Tuning a minibinder against a SecC motif-containing protein

The target, a SecC motif-containing protein from Gammaproteobacteria: MFCPCGSNLHSNQCCERFINLAANKRVILPTTAEQLMRSRYCAYSLNNAEYIYQTYAKASQKQQSIADIEEWAQQCKWVKLTVYSQTNSTGNECTDDYDYVEFSAFYIQQDTLYEMREKSRFIQELNDDNQLAWRYLDGDIIKHQALTQIKRNDPCPCYQLNDNNGQQKSKKIKKYKHCCGR

The starting binder, 65 residues long: QPFIPFPYANLEEGIEFLRTQIRELEEQLRRSDDPEERARIREQLETARRFLERFEERLAALEAQ

The two are predicted to dock like this:
Amino acid sequence: MFCPCGSNLHSNQCCERFINLAANKRVILPTTAEQLMRSRYCAYSLNNAEYIYQTYAKASQKQQSIADIEEWAQQCKWVKLTVYSQTNSTGNECTDDYDYVEFSAFYIQQDTLYEMREKSRFIQELNDDNQLAWRYLDGDIIKHQALTQIKRNDPCPCYQLNDNNGQQKSKKIKKYKHCCGR
Amino acid sequence: QPFIPFPYANLEEGIEFLRTQIRELEEQLRRSDDPEERARIREQLETARRFLERFEERLAALEAQ
């Protein structure tokens, strides 16, 4: 199964490594801000509110509720992630200490398809095991808009947004009511 | 633009966004006379108001510490 983040890697070689750790396994941490951001997108799509909470920067965690994160994730069907850029702090003391990732997330809430484009800011912090871990600090929402209202019998947007036109597959496109609109 | 409760990293920003979206949804409701559209807007308002109350309570609790 390909990773929901759109990397074209299998999930067990991509974001699953960070999110679905079995008890007593070593923690595998994202090594870049982009890996962290992609993993948070996947956690939203899997409704893993604990991972989303734990990957906020500590200053931001104080203001978060796992229950609120879970409720929001449950209301949304995540369709596509597009990553546009990552800007690194280089370790040069003349630049800020933040990495940035700009992306668009496409999701459905209450039968409406939305695009949310954000330039997100990330920092490294020591976790409880004294390892440097990437954390989401905050972001500037560049745009957040409704794209279309989806009717029950429309083709599901997930096929249109994730269309890999290089393949001649006979796979039947599901109606919205039988796919993301269930 | 219809409101979608996004979990902002900063409660004050989330509260302001929710207040703005609620005002916009209330205006949309006042202008609408389509029952299906009105029902959708009311559901969006209910969600936004519920999250606003939660965010305001959490912010007040943090400020009391």

The site combined an aromatic and hydrophobic surface, including target Y44, W72, Y107 and M116, with a polar stretch through Q63, Q64, D68 and E71. The binder laid its N-terminal loop across the former and faced the latter with the start of helix 1 and the arginines of helix 2. All structures and binding effects here were computed, and none is an experimental finding.

The first mutant combined F6W and Q28A. Binder F6, in the loop, had packed against target W72 and M116, while Q28 in helix 1 had no steady contact. The predicted outcome was essentially unchanged affinity, so the starting design remained the running best. The tryptophan reached target Y44, F103, M116 and Y136, but binder P2 and P5 lost their packing, which may have cancelled any benefit.

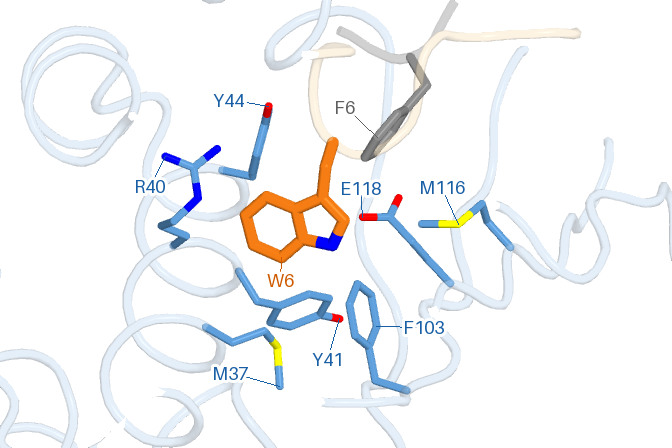
F6W near target Y44, F103 and M116, with the old side chain gray, the new one orange and target residues blue. Only one of the repeated predictions is pictured each time, with dashes for its possible hydrogen bonds; the text goes by what most predictions agree on, which may be fewer bonds.

Next came A9N, Q44R and R58Y. Binder A9 had rested on target Y56 and D138, its backbone bonded to Q64. In helix 2, Q44 had hydrogen-bonded to target Y114, and R58 had paired with D68 and bonded to the Q63 backbone. Think of this set as a large predicted downgrade. No reliable pose emerged; losing the arginine's charge was one plausible cause among three.

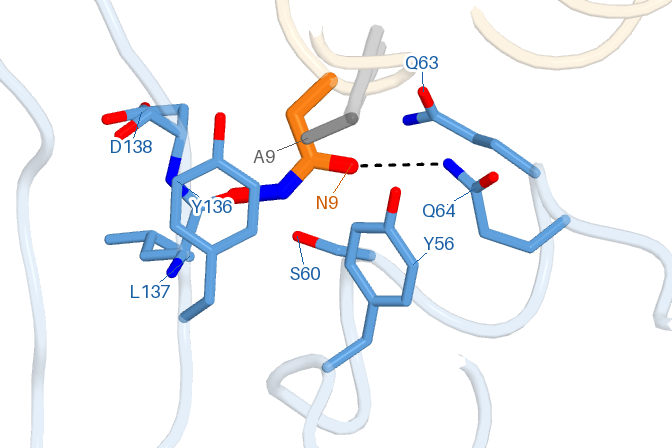
A9N with target Y56, Q64 and D138.

F3L and I4L changed the loop, where binder F3 had only grazed target Q109 and Y114, and I4 had packed against Y107 and H144. This binder was expected to bind more avidly and became the running best. L3 found no steady partner, but L4 settled on target W72, and binder Y8 gained contacts with Q63 and Q64. The leucines may have let the loop seat better.

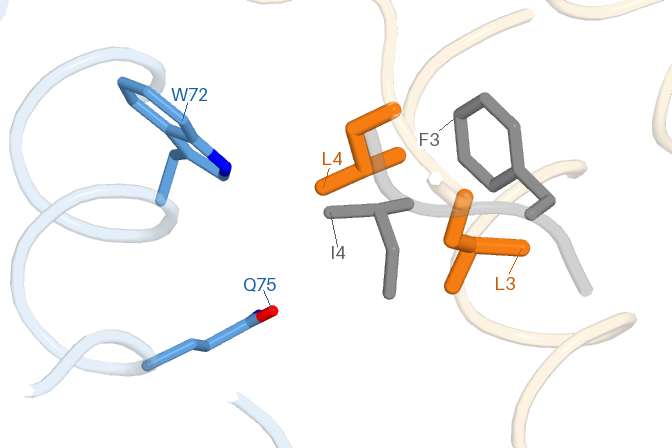
I4L and F3L with target W72 and Q75.

R50F, F51Y and F55S all fell in helix 2. Binder R50 had formed a salt bridge with target E71, F51 had packed on D68 and E71, and F55 had brushed D68. The prediction was a large loss of affinity, with no dependable pose. Removing a charge pair while making two phenylalanine positions more polar probably disrupted this face of the helix.

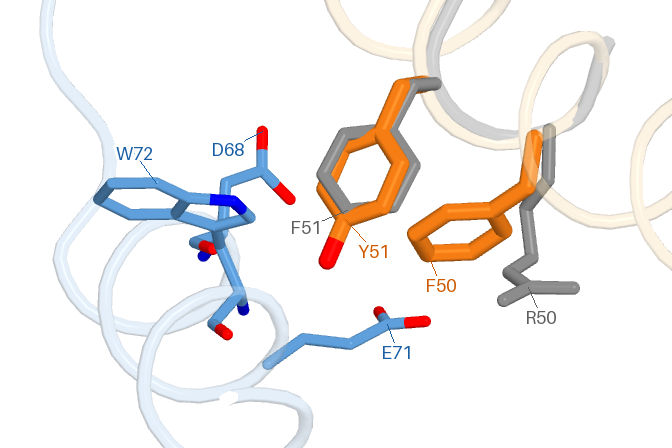
F51Y and R50F with target D68, E71 and W72.

L11I and F51M followed. Binder L11, in helix 1, had held target Q63 through packing and a backbone hydrogen bond, and F51 had lain against D68 and E71. The pair amounted to a large downgrade in modelled binding. I11 preserved both interactions, whereas M51 kept only D68 and several loop contacts rearranged. A flexible methionine may have been a poor substitute for a flat ring, though the contacts hardly explained so large a drop.

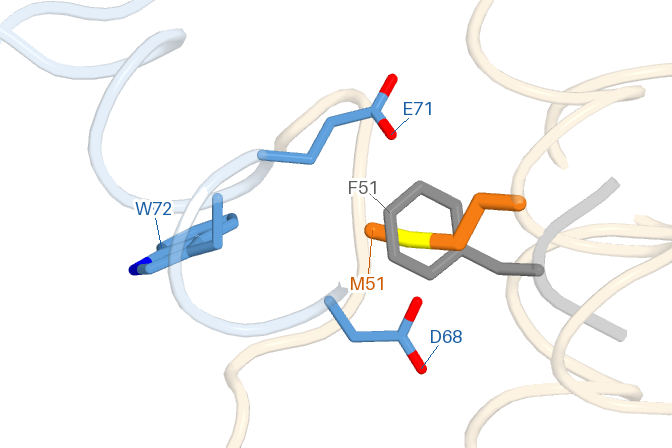
F51M with target D68, E71 and W72.

The next mutant carried P2G, E12A and Q44M. In the running best, binder P2 packed on target H144, E12 had no steady partner, and Q44 hydrogen-bonded to Q110. It was predicted to bind less avidly. G2 and A12 only skimmed the target, and M44 packed on Q110. Binder L3 gained backbone bonds to target Y107 and Q109, but F6 left D68 and W72, perhaps the costlier change.

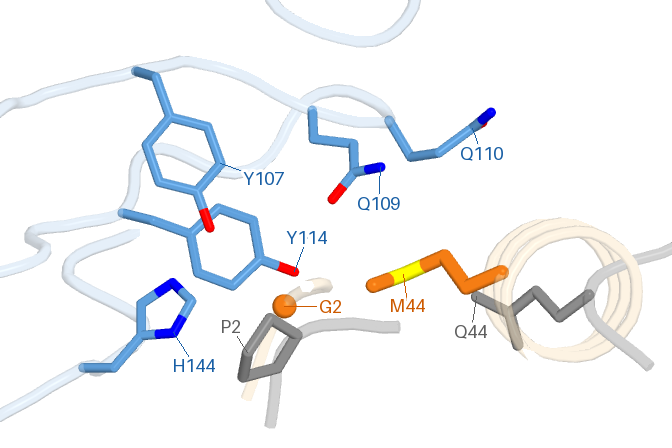
P2G and Q44M with target Q110, Y114 and H144.

L4H and R50Q replaced the binder leucine on target W72 and the arginine paired with E71. The computed outcome was a loss of affinity. The pose shifted, with H4 packing on target I141 and bonding to W72 through its backbone, while Q50 scarcely reached E71. A neutral glutamine could not replace the salt bridge, which may have contributed.

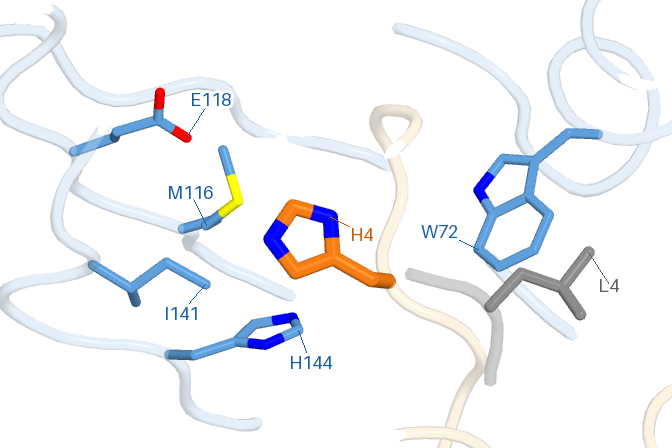
L4H with target W72, I141 and H144.

F6W returned alongside E43N and Q44M. Binder F6 now lay on target D68 and W72, E43 had no steady contact, and Q44 bonded to Q110. Think of these as a predicted downgrade. All three new side chains made only glancing contact, and W6 missed the aromatic cluster it had reached earlier. Extra bulk apparently offered little without a place to settle.

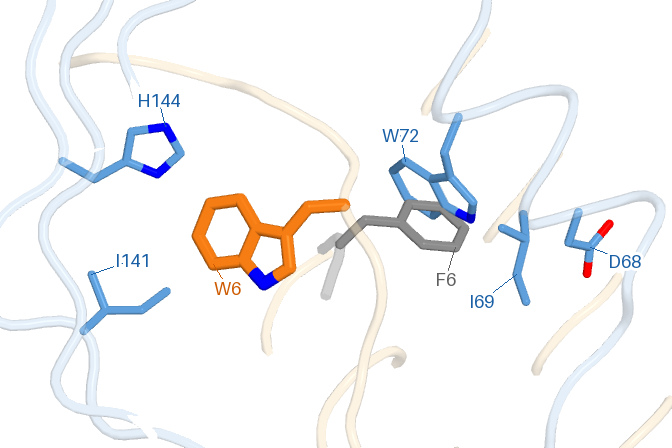
F6W with target W72, I141 and H144.

P2K and R54S took away the binder proline on target H144 and the arginine bridging D68 and E71. This mutant was expected to bind far less avidly, and it gave no trustworthy pose. Serine was too short and uncharged to serve either carboxylate, a likely cause, although the lysine could have shared the blame.

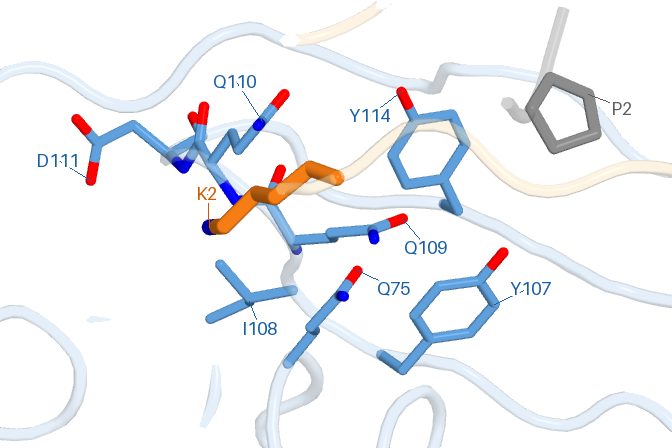
P2K with target Y107, Q109 and Y114.

Y8P, Q44M and E57A came next. Binder Y8 had hydrogen-bonded to target Q63 and Q64, Q44 had bonded to Q110, and E57 had no steady contact. The predicted outcome was a gain of affinity, and all three were carried forward.

The pose shifted, putting P8 on target W72 and M44 on Q110, with A57 still free. Binder L3 gained packing on W72 and Q75 and a backbone bond to Y107, while F6 left W72 for a pocket formed by target Y44, W78, F103, A105 and M116. Proline restricts the backbone and may have favored this deeper seating, but its effect was not isolated.

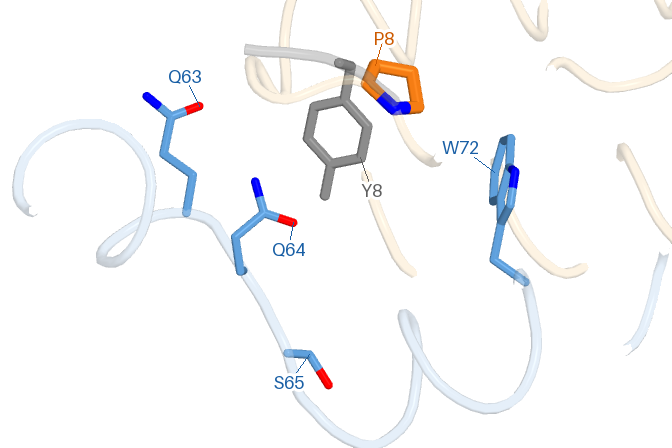
Y8P with target Q63, Q64 and W72.

R54F and L62N altered helix 2, where binder R54 still bridged target D68 and E71, and L62 packed on Q63. Together they were a large downgrade to predicted binding, leaving no credible pose. Like serine before it, phenylalanine offered the two acids no countercharge, which suggested that charge mattered here more than bulk.

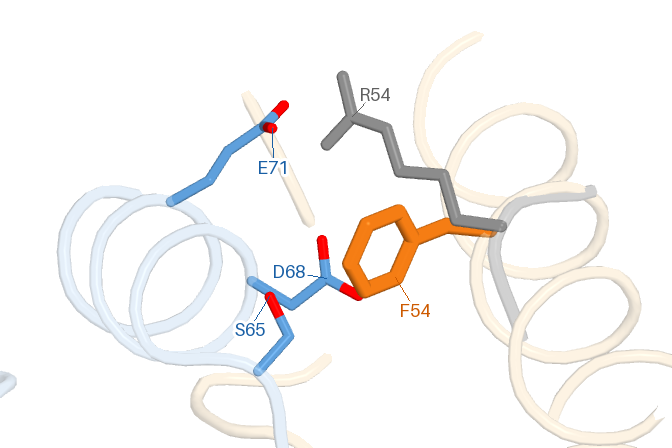
R54F with target S65, D68 and E71.

F55V was then paired with R58Y. Binder F55 had come to rest on target W72, and R58 still held D68 and the Q63 backbone. The mutant was predicted to bind much less avidly than the running best. Its pose was uncertain, but a shorter valine and an uncharged tyrosine could have weakened aromatic packing and a salt bridge at once.

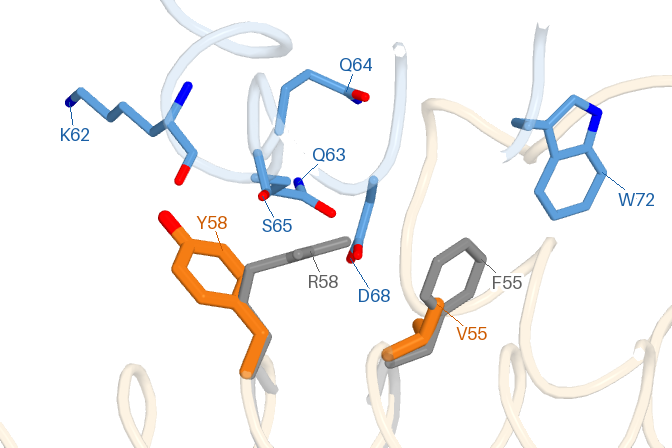
R58Y and F55V with target Q63, D68 and W72.

L4N and F51L followed. Binder L4 now packed on target I141 and H144 with a backbone bond to W72, and F51 lay on E71 and W72. The modelled result was a loss of affinity. N4 kept the backbone bond but lost the packing, and binder L3 lost its bond to target Q109. L51 retained both partners and added D68, so the polar asparagine seemed the likelier culprit.

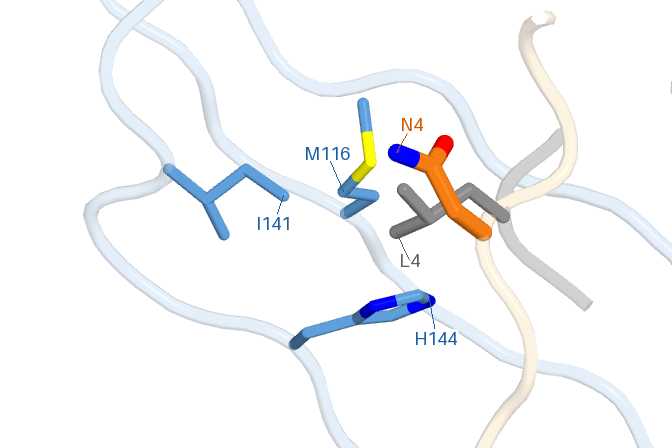
L4N with target M116, I141 and H144.

F6Y and R58Y changed the binder ring in the hydrophobic pocket and the arginine paired with target D68. Think of them as a large predicted downgrade. Y6 hydrogen-bonded to target E118 and, through its backbone, to W72, but lost F103 and A105. Y58 made a hydrogen bond to D68 in place of the salt bridge and released Q63. The new bonds evidently did not repay the lost packing and charge.

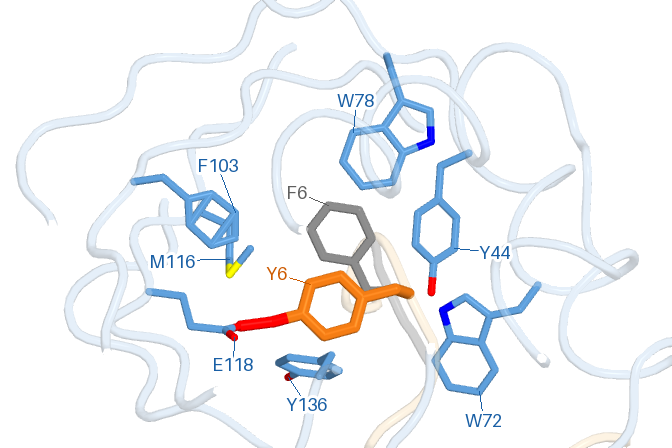
F6Y with target Y44, W78, F103 and E118.

P2G reappeared with L59H. Binder P2 had packed on target Y114 and H144, while L59 in helix 2 had no steady contact. This binder was expected to bind more avidly and became the running best. G2 made only light contact and H59 nothing steady, but binder L3, F17 and E43 gained packing on target Q109, H144 and Q110, respectively. Any benefit was probably indirect, and since P2G had also appeared in a weaker mutant, it could not be credited alone.

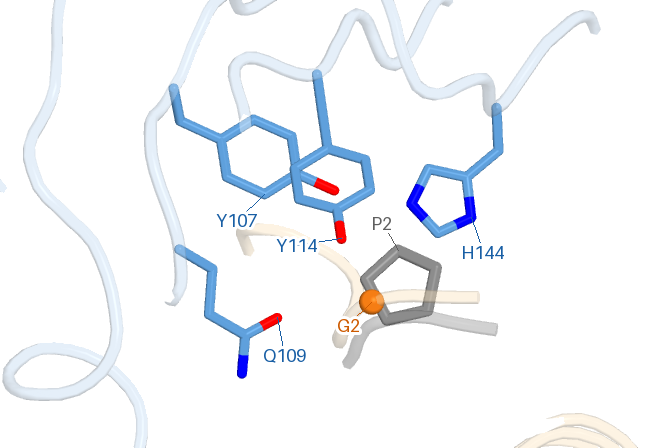
P2G with target Q109, Y114 and H144.

G2A, L3F and F17W enlarged three binder residues. G2 had skimmed the target, L3 had packed on W72, Q75 and Q109, and F17 in helix 1 had touched H144. The prediction was no real change in affinity, and the running best stood. A2 packed on target Y114, W17 moved to W72, and F3 lost Q75 but kept the backbone bonds to Y107 and Q109. Gains and losses seemed to balance.

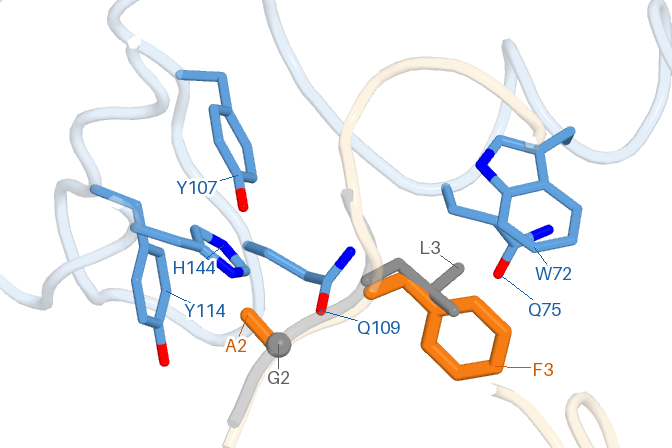
L3F and G2A with target W72, Q109 and Y114.

P5V, F6L and F17N came together. Binder P5 had packed on target W78, Y107 and M116, F6 had filled the pocket, and F17 had rested on H144. They amounted to a large downgrade in computed binding. V5 still reached W78 and Y107, but L6 kept only Y44 and M116, N17 lost steady contact, and binder L3 and P8 left target W72. An underfilled pocket and a looser loop were plausible reasons.

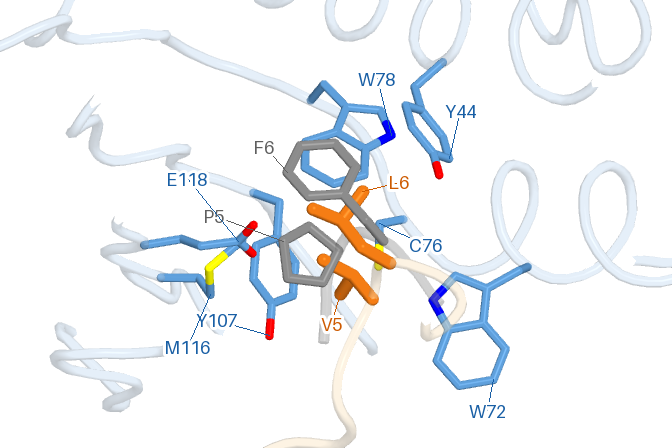
F6L and P5V with target Y44, W78, Y107 and M116.

P5K and F51E replaced the binder proline on target W78, Y107 and M116 and the ring on E71, W72 and Q75. The mutant was predicted to bind far less avidly, with no convincing pose. Both mutations put charge into packing positions, and the glutamate would probably have been repelled by target E71.

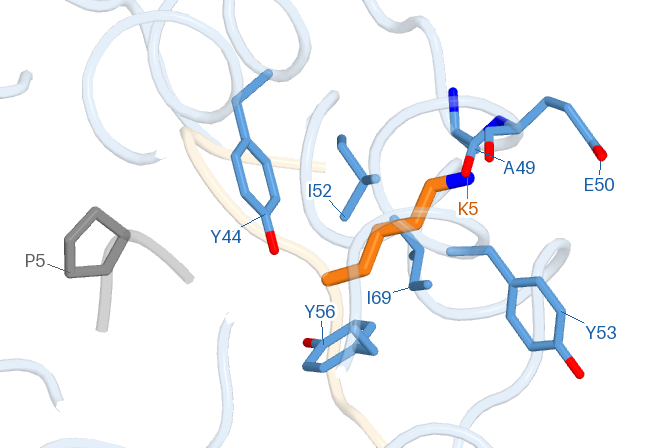
P5K with target Y44, Y56 and I69.

The best design overall was the mutant that added P2G and L59H to F3L, I4L, Y8P, Q44M and E57A. Its modelled interface was confident, and its predicted binding was far better than that of the start.

Its sequence: QGLLPFPPANLEEGIEFLRTQIRELEEQLRRSDDPEERARIREMLETARRFLERFEARHAALEAQ

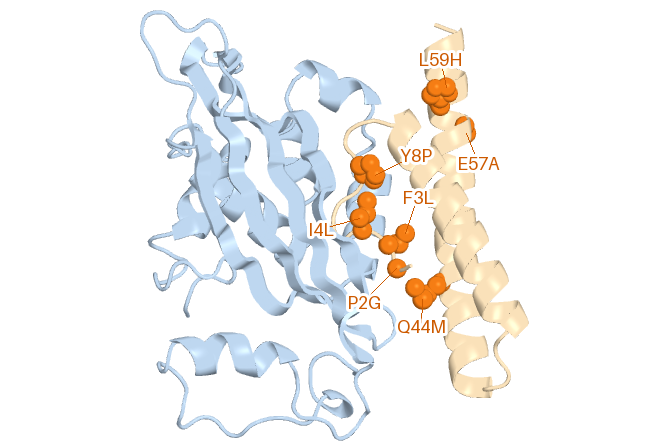
The final complex, with the target pale blue, the binder pale orange and side chains that differ from the start as orange spheres.

Because mutations always came in groups, the preferences at single positions remained inferences. In the binder's loop, the predictions favored nonpolar side chains: leucine at 3, though phenylalanine seemed tolerable, leucine at 4 against target I141 and H144, proline at 5 against W78 and Y107, and phenylalanine at 6 in the pocket lined by Y44, W78, F103, A105 and M116. Prolines at 7 and 8 packed on target W72, and backbone bonds from binder 3, 4, 9 and 11 tied down the chain.

On helix 2, the predictions favored arginines at 50, 54 and 58 facing target D68 and E71, with phenylalanines at 51 and 55 against W72. They argued against neutralizing those arginines, shrinking those rings or the one at 6, and putting polar or charged side chains where the loop and helix packed against the target.